Target, a bacterial PIN domain-containing protein: MITVCDTGPIVAYLNRNDPYHDWATAVMKQLRPPLLTCEAVLTEAVYFLRDDALDIDPLFLMLERAALLIDFDMSAHWPRMHTLMRRYPSMDLADASIVVISDVHARSQVLTLDVNDFSTYRRNDRRVIPFISPAARQARERRRRPATRRGQRRSRVRLR

Starting design, a 64-residue minibinder: MTIKEIFEEGSNEELRAWLARVLEALGIEATPEEIKQLLAHLVFHEEVYSDEEAFEEVVREFFE

Predicted complex (target, then binder):
């Protein structure tokens, strides 16, 4: 099973004070590396780590050791990304990249904290995207009304 | 030199060579690709870096 890794789990793994740090540590031990990702996710991860005054060197060590792998060429895939982002107006560039990587790998799953988004998105032929998230995030998302997700719910970095 | 020091300070080439020697000492045959995969696997198993017996167990389980 190939795992495509979103920003949230990477940041949670690298930040000991993240509410999902223990979850990220435990789940990543059970997954088969490399975890696939993209430049857009790494851009976000670097931003969040630095916003929390954390060292970015551990992120680059994960790349050096092939625990994470950049497996996405946006030049080859931007037309499909554009189509996805028009269909899902709240989808950002990192989300679009993750969905396209999920399409490329028939037996894949997404590792994410964004339950509402990935339960909504569809990949090739409107197929459901398999994903892993913390149980607490799934229970919380079930109780919430749909809202502008990224702008409203991703502000935790700006609140630090 | 501790496992933690080797992993955090070593180059990939040094780490792969070191893992190859560890595997030989454990009697485990491994390809270069399997050694690279073991290195990536160990990134997420930092809890064993201070415990040589736990480290050997993780390595043996990886090749089961």

The target's site comprises helical residues Y13, T25, M28, K29, M62, E64 and R65, strand residue L35, and loop residues L31, R32, P33, A66 and A67. Every structure and outcome here is computed rather than measured, with designs judged at the predicted interface. Each candidate is compared with the baseline, the best design so far.

## Candidate 1

Problem: What does E46D do in the binder's loop after helix 3?

Solution: The predicted effect is neutral, so the baseline stays. E46 only grazes target Y13, while the shorter aspartate forms a salt bridge with target R160. That new charge pair brings no evident benefit.

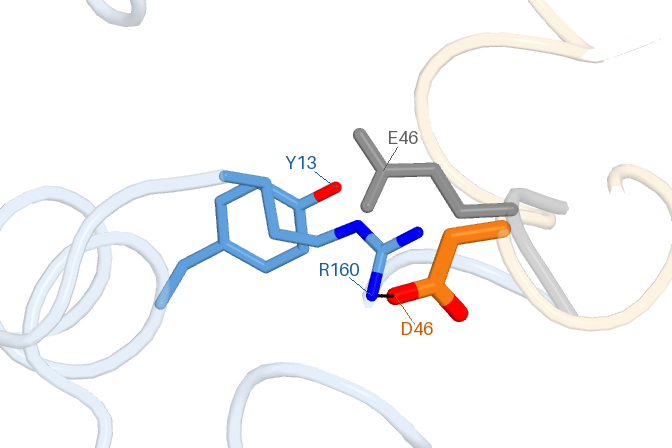
E46D with target Y13 and R160, showing the old side chain in gray, the new in orange and target residues in blue. Dashes in these pictures mark polar contacts in a single prediction; the text follows the consensus of the predictions, so the two can differ.

## Candidate 2

Problem: Does A25E, in helix 2, change computed binding?

Solution: It stays about level, and the swap is dropped. Neither alanine nor glutamate makes steady contact with the target, which probably explains why the added charge matters little.

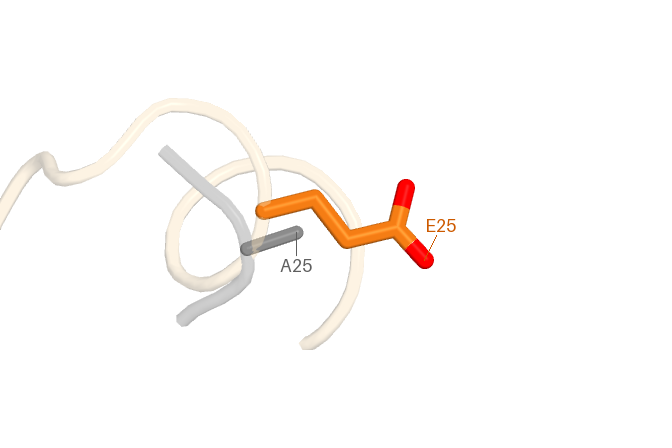
A25E, with no target residue close enough to draw.

## Candidate 3

Problem: How does N12L+L39F, in helices 2 and 3, fare?

Solution: It comes out behind in the prediction. Binder N12 hydrogen-bonds to target R65 and the backbone of target E64, while binder L39 rests against R65. The variant cannot be placed reliably. Leucine's side chain cannot make those bonds, and phenylalanine may crowd R65, so either could be responsible.

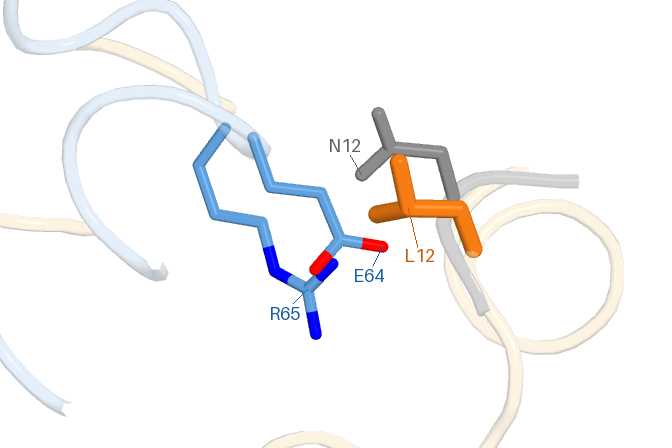
N12L laid onto the baseline's pose, with target E64 and R65.

## Candidate 4

Problem: What follows from E46Y+E47N, which removes neighboring loop charges?

Solution: Computed binding goes down sharply. Binder E47 forms a salt bridge with target K29, whereas E46 hardly reaches target Y13. Losing the bridge is a plausible cause, but the variant's placement is uncertain and the bulky tyrosine may contribute.

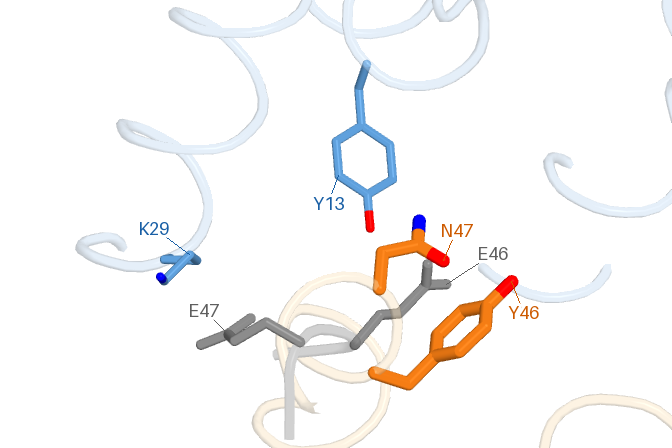
E46Y+E47N laid onto the baseline's pose, with target Y13 and K29.

## Candidate 5

Problem: What is the effect of N12W+F44M, in helices 2 and 3?

Solution: The predicted effect is strongly negative. Binder F44 nestles in a largely hydrophobic patch of target Y13, M28, L35, M62 and A67. Flexible methionine may fill it less well, while tryptophan may disrupt the polar contacts at binder position 12. No dependable pose emerges to settle this.

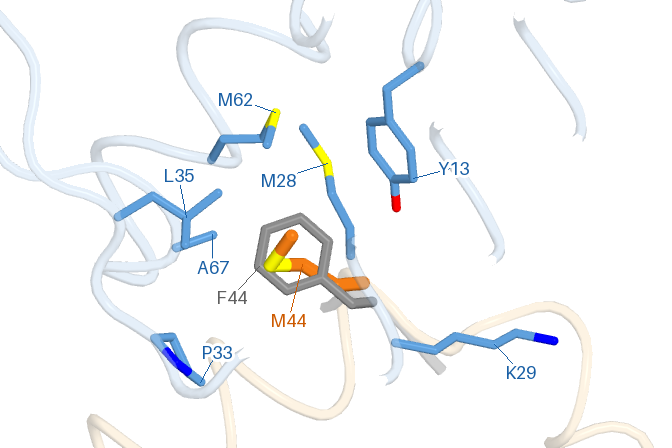
F44M among target Y13, M28, L35, M62 and A67.

## Candidate 6

Problem: Where does L15G+A40M, also in helices 2 and 3, leave the design?

Solution: It falls behind in the prediction, with no clear binding arrangement. In the baseline, L15 leans on target R65 and A40 on target P33. Glycine removes leucine's packing and may loosen helix 2, while methionine may be too large for position 40.

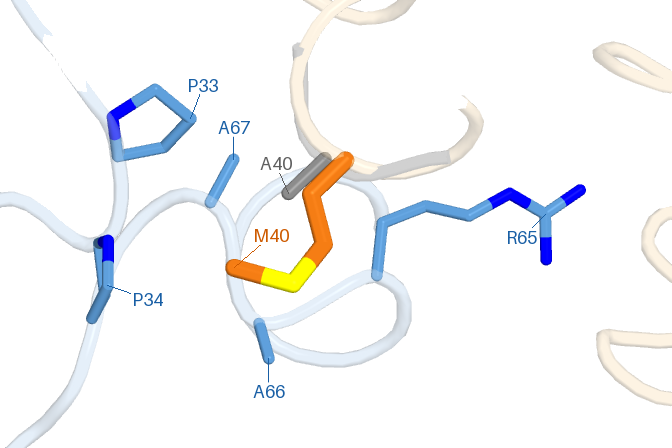
A40M near target P33, R65, A66 and A67.

## Candidate 7

Problem: How does G10L+A40G, in the first loop and helix 3, compare?

Solution: It comes out far ahead in the prediction and becomes the baseline. Binder position 10 loses its backbone hydrogen bond to target R65, but position 40 trades packing against target P33 for a backbone-to-backbone bond with R65. Binder F62 also gains contact with target R32, while F44 loses target L35. Glycine may let helix 3 approach more closely, though neither swap is tested alone.

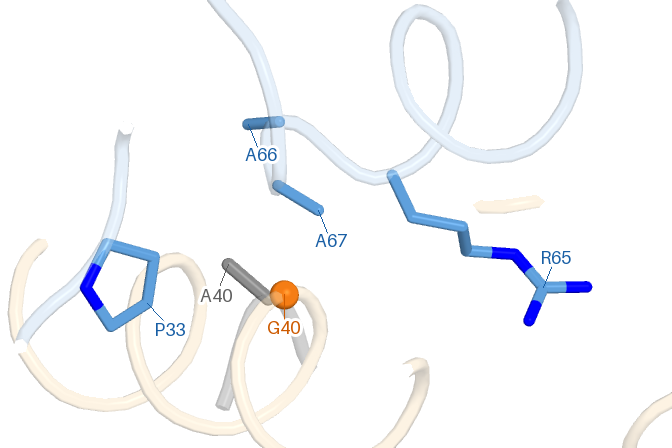
A40G near target P33, R65, A66 and A67.

## Candidate 8

Problem: What happens with N12S+L15I, both in helix 2?

Solution: Computed binding goes up, and both swaps are carried forward. Serine hydrogen-bonds to target E64 and R65, and isoleucine, like the baseline's leucine, just brushes R65. Binder K36 now rests on target A66. A small polar residue may suit this charged spot, but the credit cannot be divided.

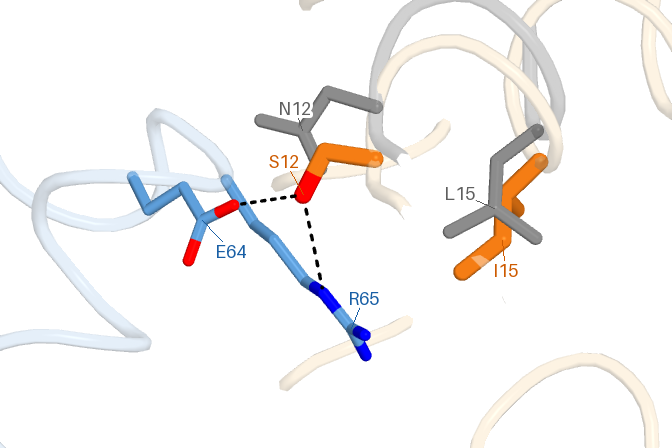
N12S+L15I beside target E64 and R65.

## Candidate 9

Problem: F7Y adds a hydroxyl in helix 1. What results?

Solution: The predicted effect is negative. Position 7 keeps its backbone hydrogen bond to target R65, binder S12 loses its bond to that arginine, and binder E46 gains a salt bridge with target R16. These mixed changes do not clearly explain the decline.

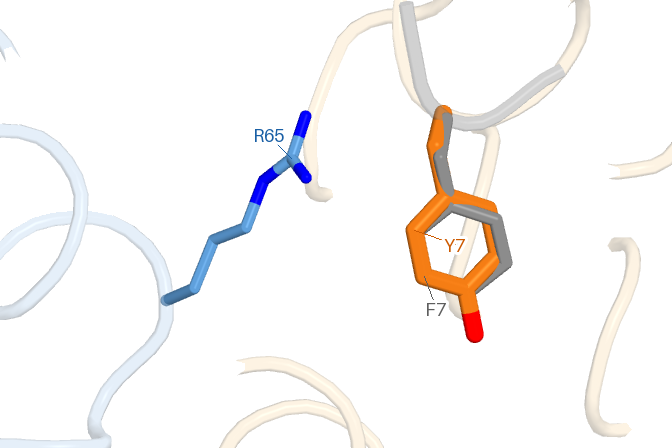
F7Y beside target R65.

## Candidate 10

Problem: Does reversing a charge in helix 2 with E24R matter?

Solution: Computed binding is essentially unchanged, and E24 stays. Neither residue engages the target steadily. The bond from binder S12 to target R65 disappears here too, suggesting that it is dispensable.

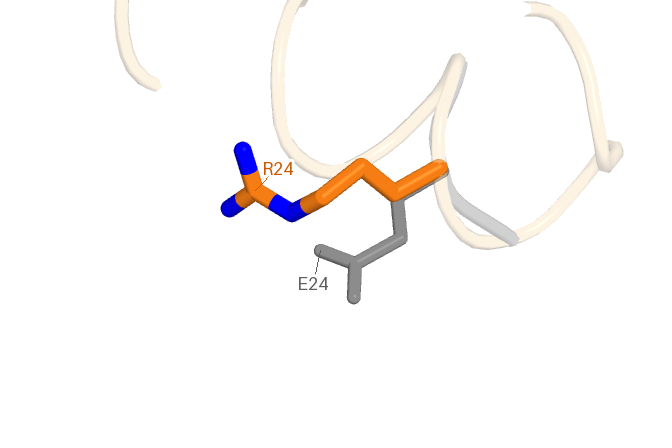
E24R, with no target residue near enough to show.

## Candidate 11

Problem: How does L10M, in the first loop, fare?

Solution: It roughly ties in the prediction and is not kept. Both hydrophobic residues only skim target R65, so there seems little to gain or lose.

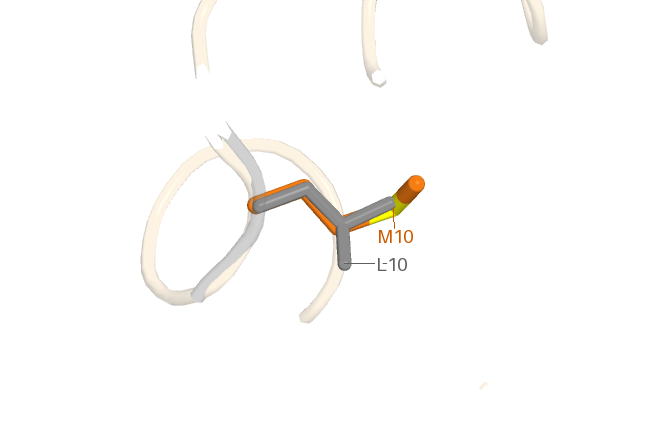
L10M, with no target residue within drawing range.

## Candidate 12

Problem: What does K36R do in helix 3?

Solution: The predicted effect is neutral, so lysine remains. K36 lies against target A66, whereas arginine keeps the charge but only grazes target R65 and A66. That packing appears to contribute little.

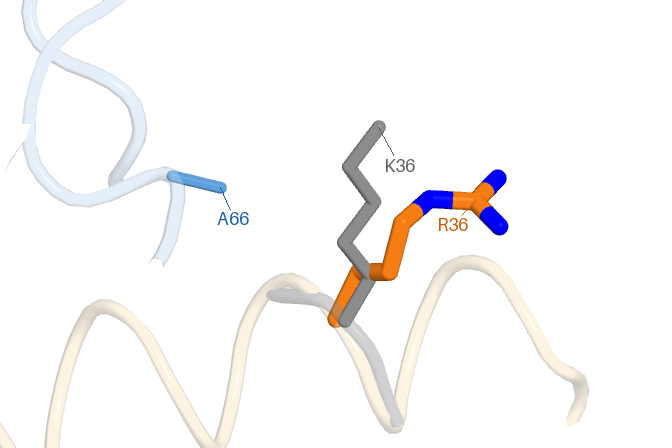
K36R beside target A66.

## Candidate 13

Problem: What comes of F7Q+G40P, in helices 1 and 3?

Solution: Computed binding goes down steeply, and the pose becomes uncertain. Both original residues hydrogen-bond to target R65 through their backbones. Proline lacks an amide hydrogen and tends to bend helices, so it may spoil this close approach. Losing the ring at position 7 could also matter.

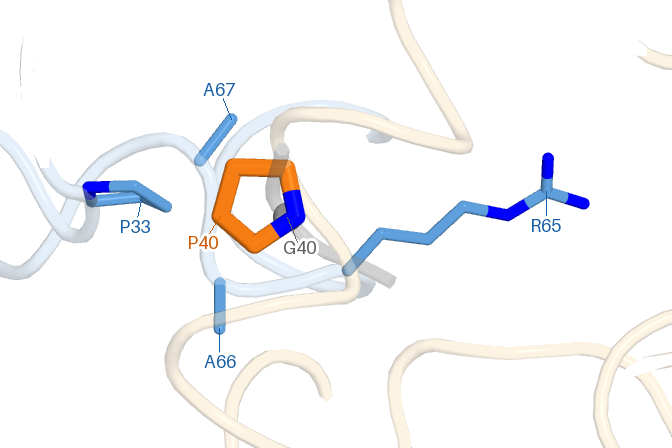
G40P laid onto the baseline's pose, with target P33, R65, A66 and A67.

## Candidate 14

Problem: What is the effect of H45F, just after helix 3?

Solution: The predicted effect is positive, giving a new baseline. Both rings lie against target K29, but the more hydrophobic phenylalanine may better suit lysine's hydrocarbon stretch. The gain comes even though binder S12 loses its bond to target R65 and binder F44 loses contact with K29.

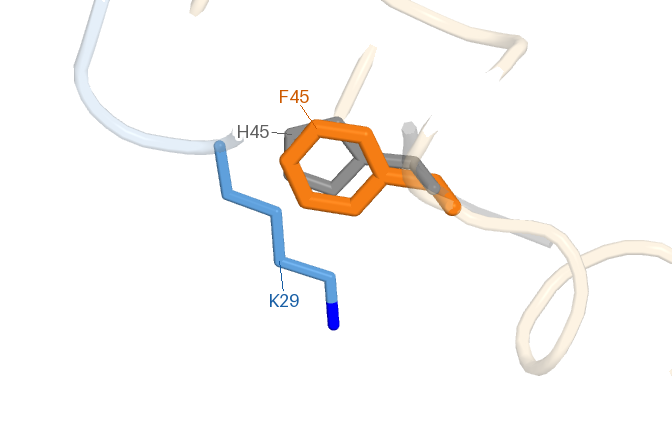
H45F beside target K29.

## Candidate 15

Problem: How does F44E+F45L, where helix 3 meets the loop, compare?

Solution: It comes out far behind in the prediction, without a reliable pose. Binder F44 sits among target Y13, M28, M62 and A67, where burying a charge would probably be costly. Leucine may also cover target K29 less well than F45 does.

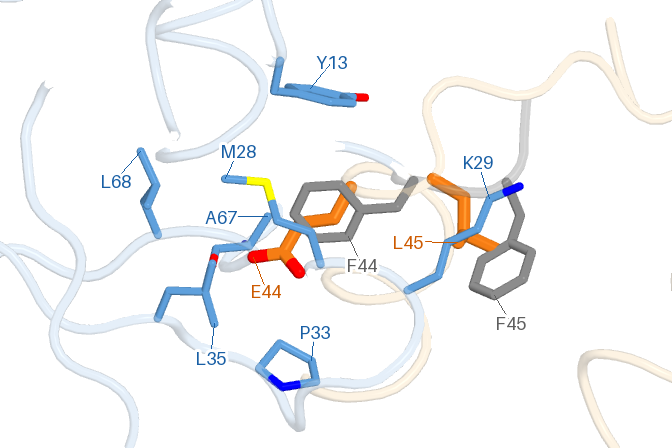
F44E+F45L laid onto the baseline's pose, with target Y13, M28, K29 and A67.

## Candidate 16

Problem: I15E+H41E adds acids to helices 2 and 3. What follows?

Solution: The predicted effect is strongly negative. Binder I15 scarcely meets target R65, and H41 rests on target P33. The variant has no trustworthy placement, but glutamate may be a poor partner for the nonpolar proline ring or, at position 15, may disturb the binder's own packing.

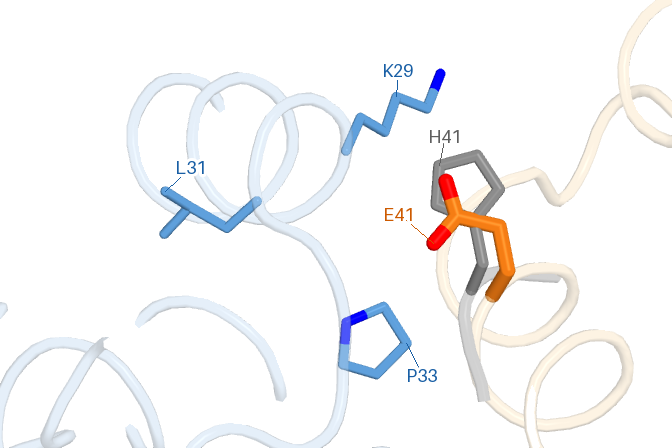
H41E near target K29, L31 and P33.

## Candidate 17

Problem: What happens with Q37R+F45H, in helix 3 and the following loop?

Solution: Computed binding goes down. Binder Q37 hydrogen-bonds to target R32, whereas arginine, perhaps repelled, merely brushes target P33 and P34. Histidine still touches target K29 and adds a bond to its backbone, while binder S12 and F44 regain target R65 and L35, respectively. Yet F45H undoes an earlier gain, so both swaps may contribute.

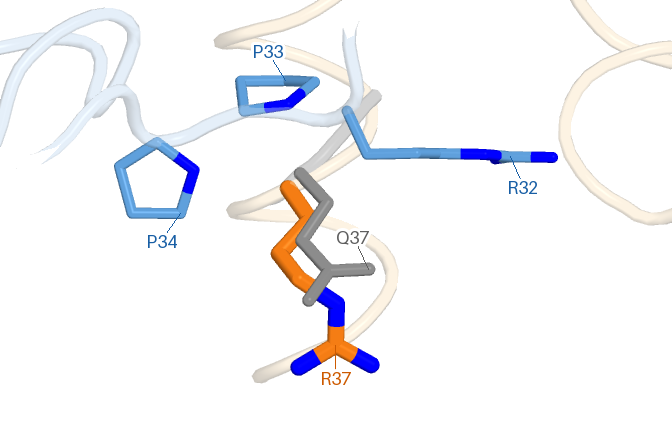
Q37R near target R32, P33 and P34.

## Candidate 18

Problem: Where does Q37E+E47M, in the same helix and loop, leave the design?

Solution: It comes out behind in the prediction. Position 37 exchanges its hydrogen bond with target R32 for a salt bridge, while position 47 gives up its bridge with target K29 for simple packing. The new charge pair may not make up for the lost one.

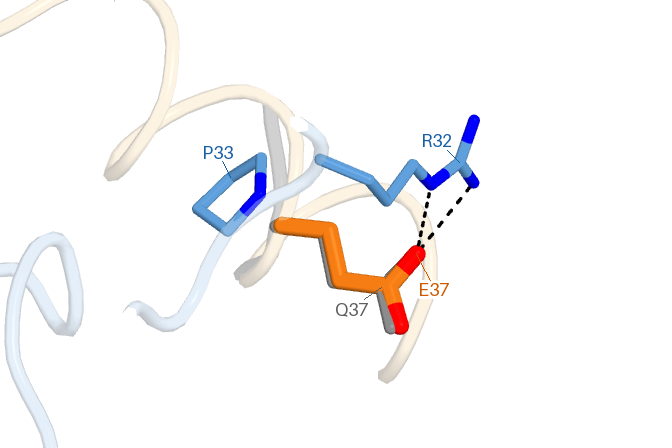
Q37E near target R32 and P33.

## What the target wants

The best design carries G10L+N12S+L15I+A40G+H45F and comes out far ahead of the start in the prediction, with a confidently modelled interface: MTIKEIFEELSSEEIRAWLARVLEALGIEATPEEIKQLLGHLVFFEEVYSDEEAFEEVVREFFE

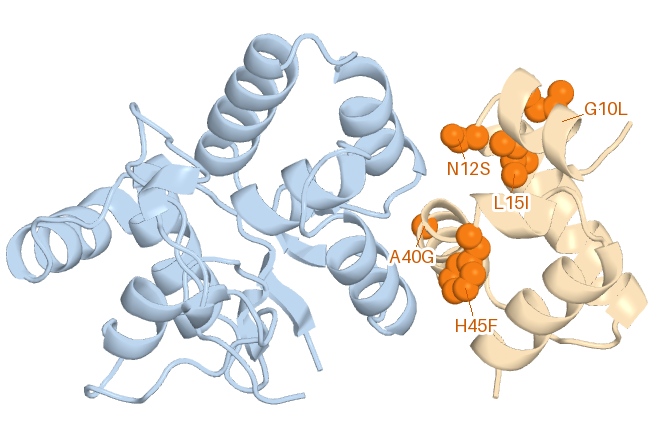
The final complex, with the target in pale blue, the binder in pale orange and side chains that differ from the start as orange spheres.

The predictions favor an interface built around binder helix 3 and the following loop. Hydrophobic L39 and V43 lie against target R65, with V43 also touching target A67 and bonding through its backbone to target Y13. Aromatic F44 fills the patch of target Y13, M28, M62 and A67. Tiny G40 meets the backbone of target R65, H41 lays a ring against target P33, and polar Q37 and aromatic F62 engage target R32. Target K29 appears best served by a nonpolar ring at binder position 45 and an acid at 47. Elsewhere, the favored design keeps F7, whose backbone bonds to target R65, and a small polar residue at 12 for target E64.

The predictions disfavor tyrosine at binder position 7. Judging only from paired swaps, they also argue against large hydrophobic residues at 12, methionine or proline at 40, acids at 15, 41 or 44, and losing the acid at 47. The swaps tested singly at 10, 24, 25, 36 and 46 make little computed difference.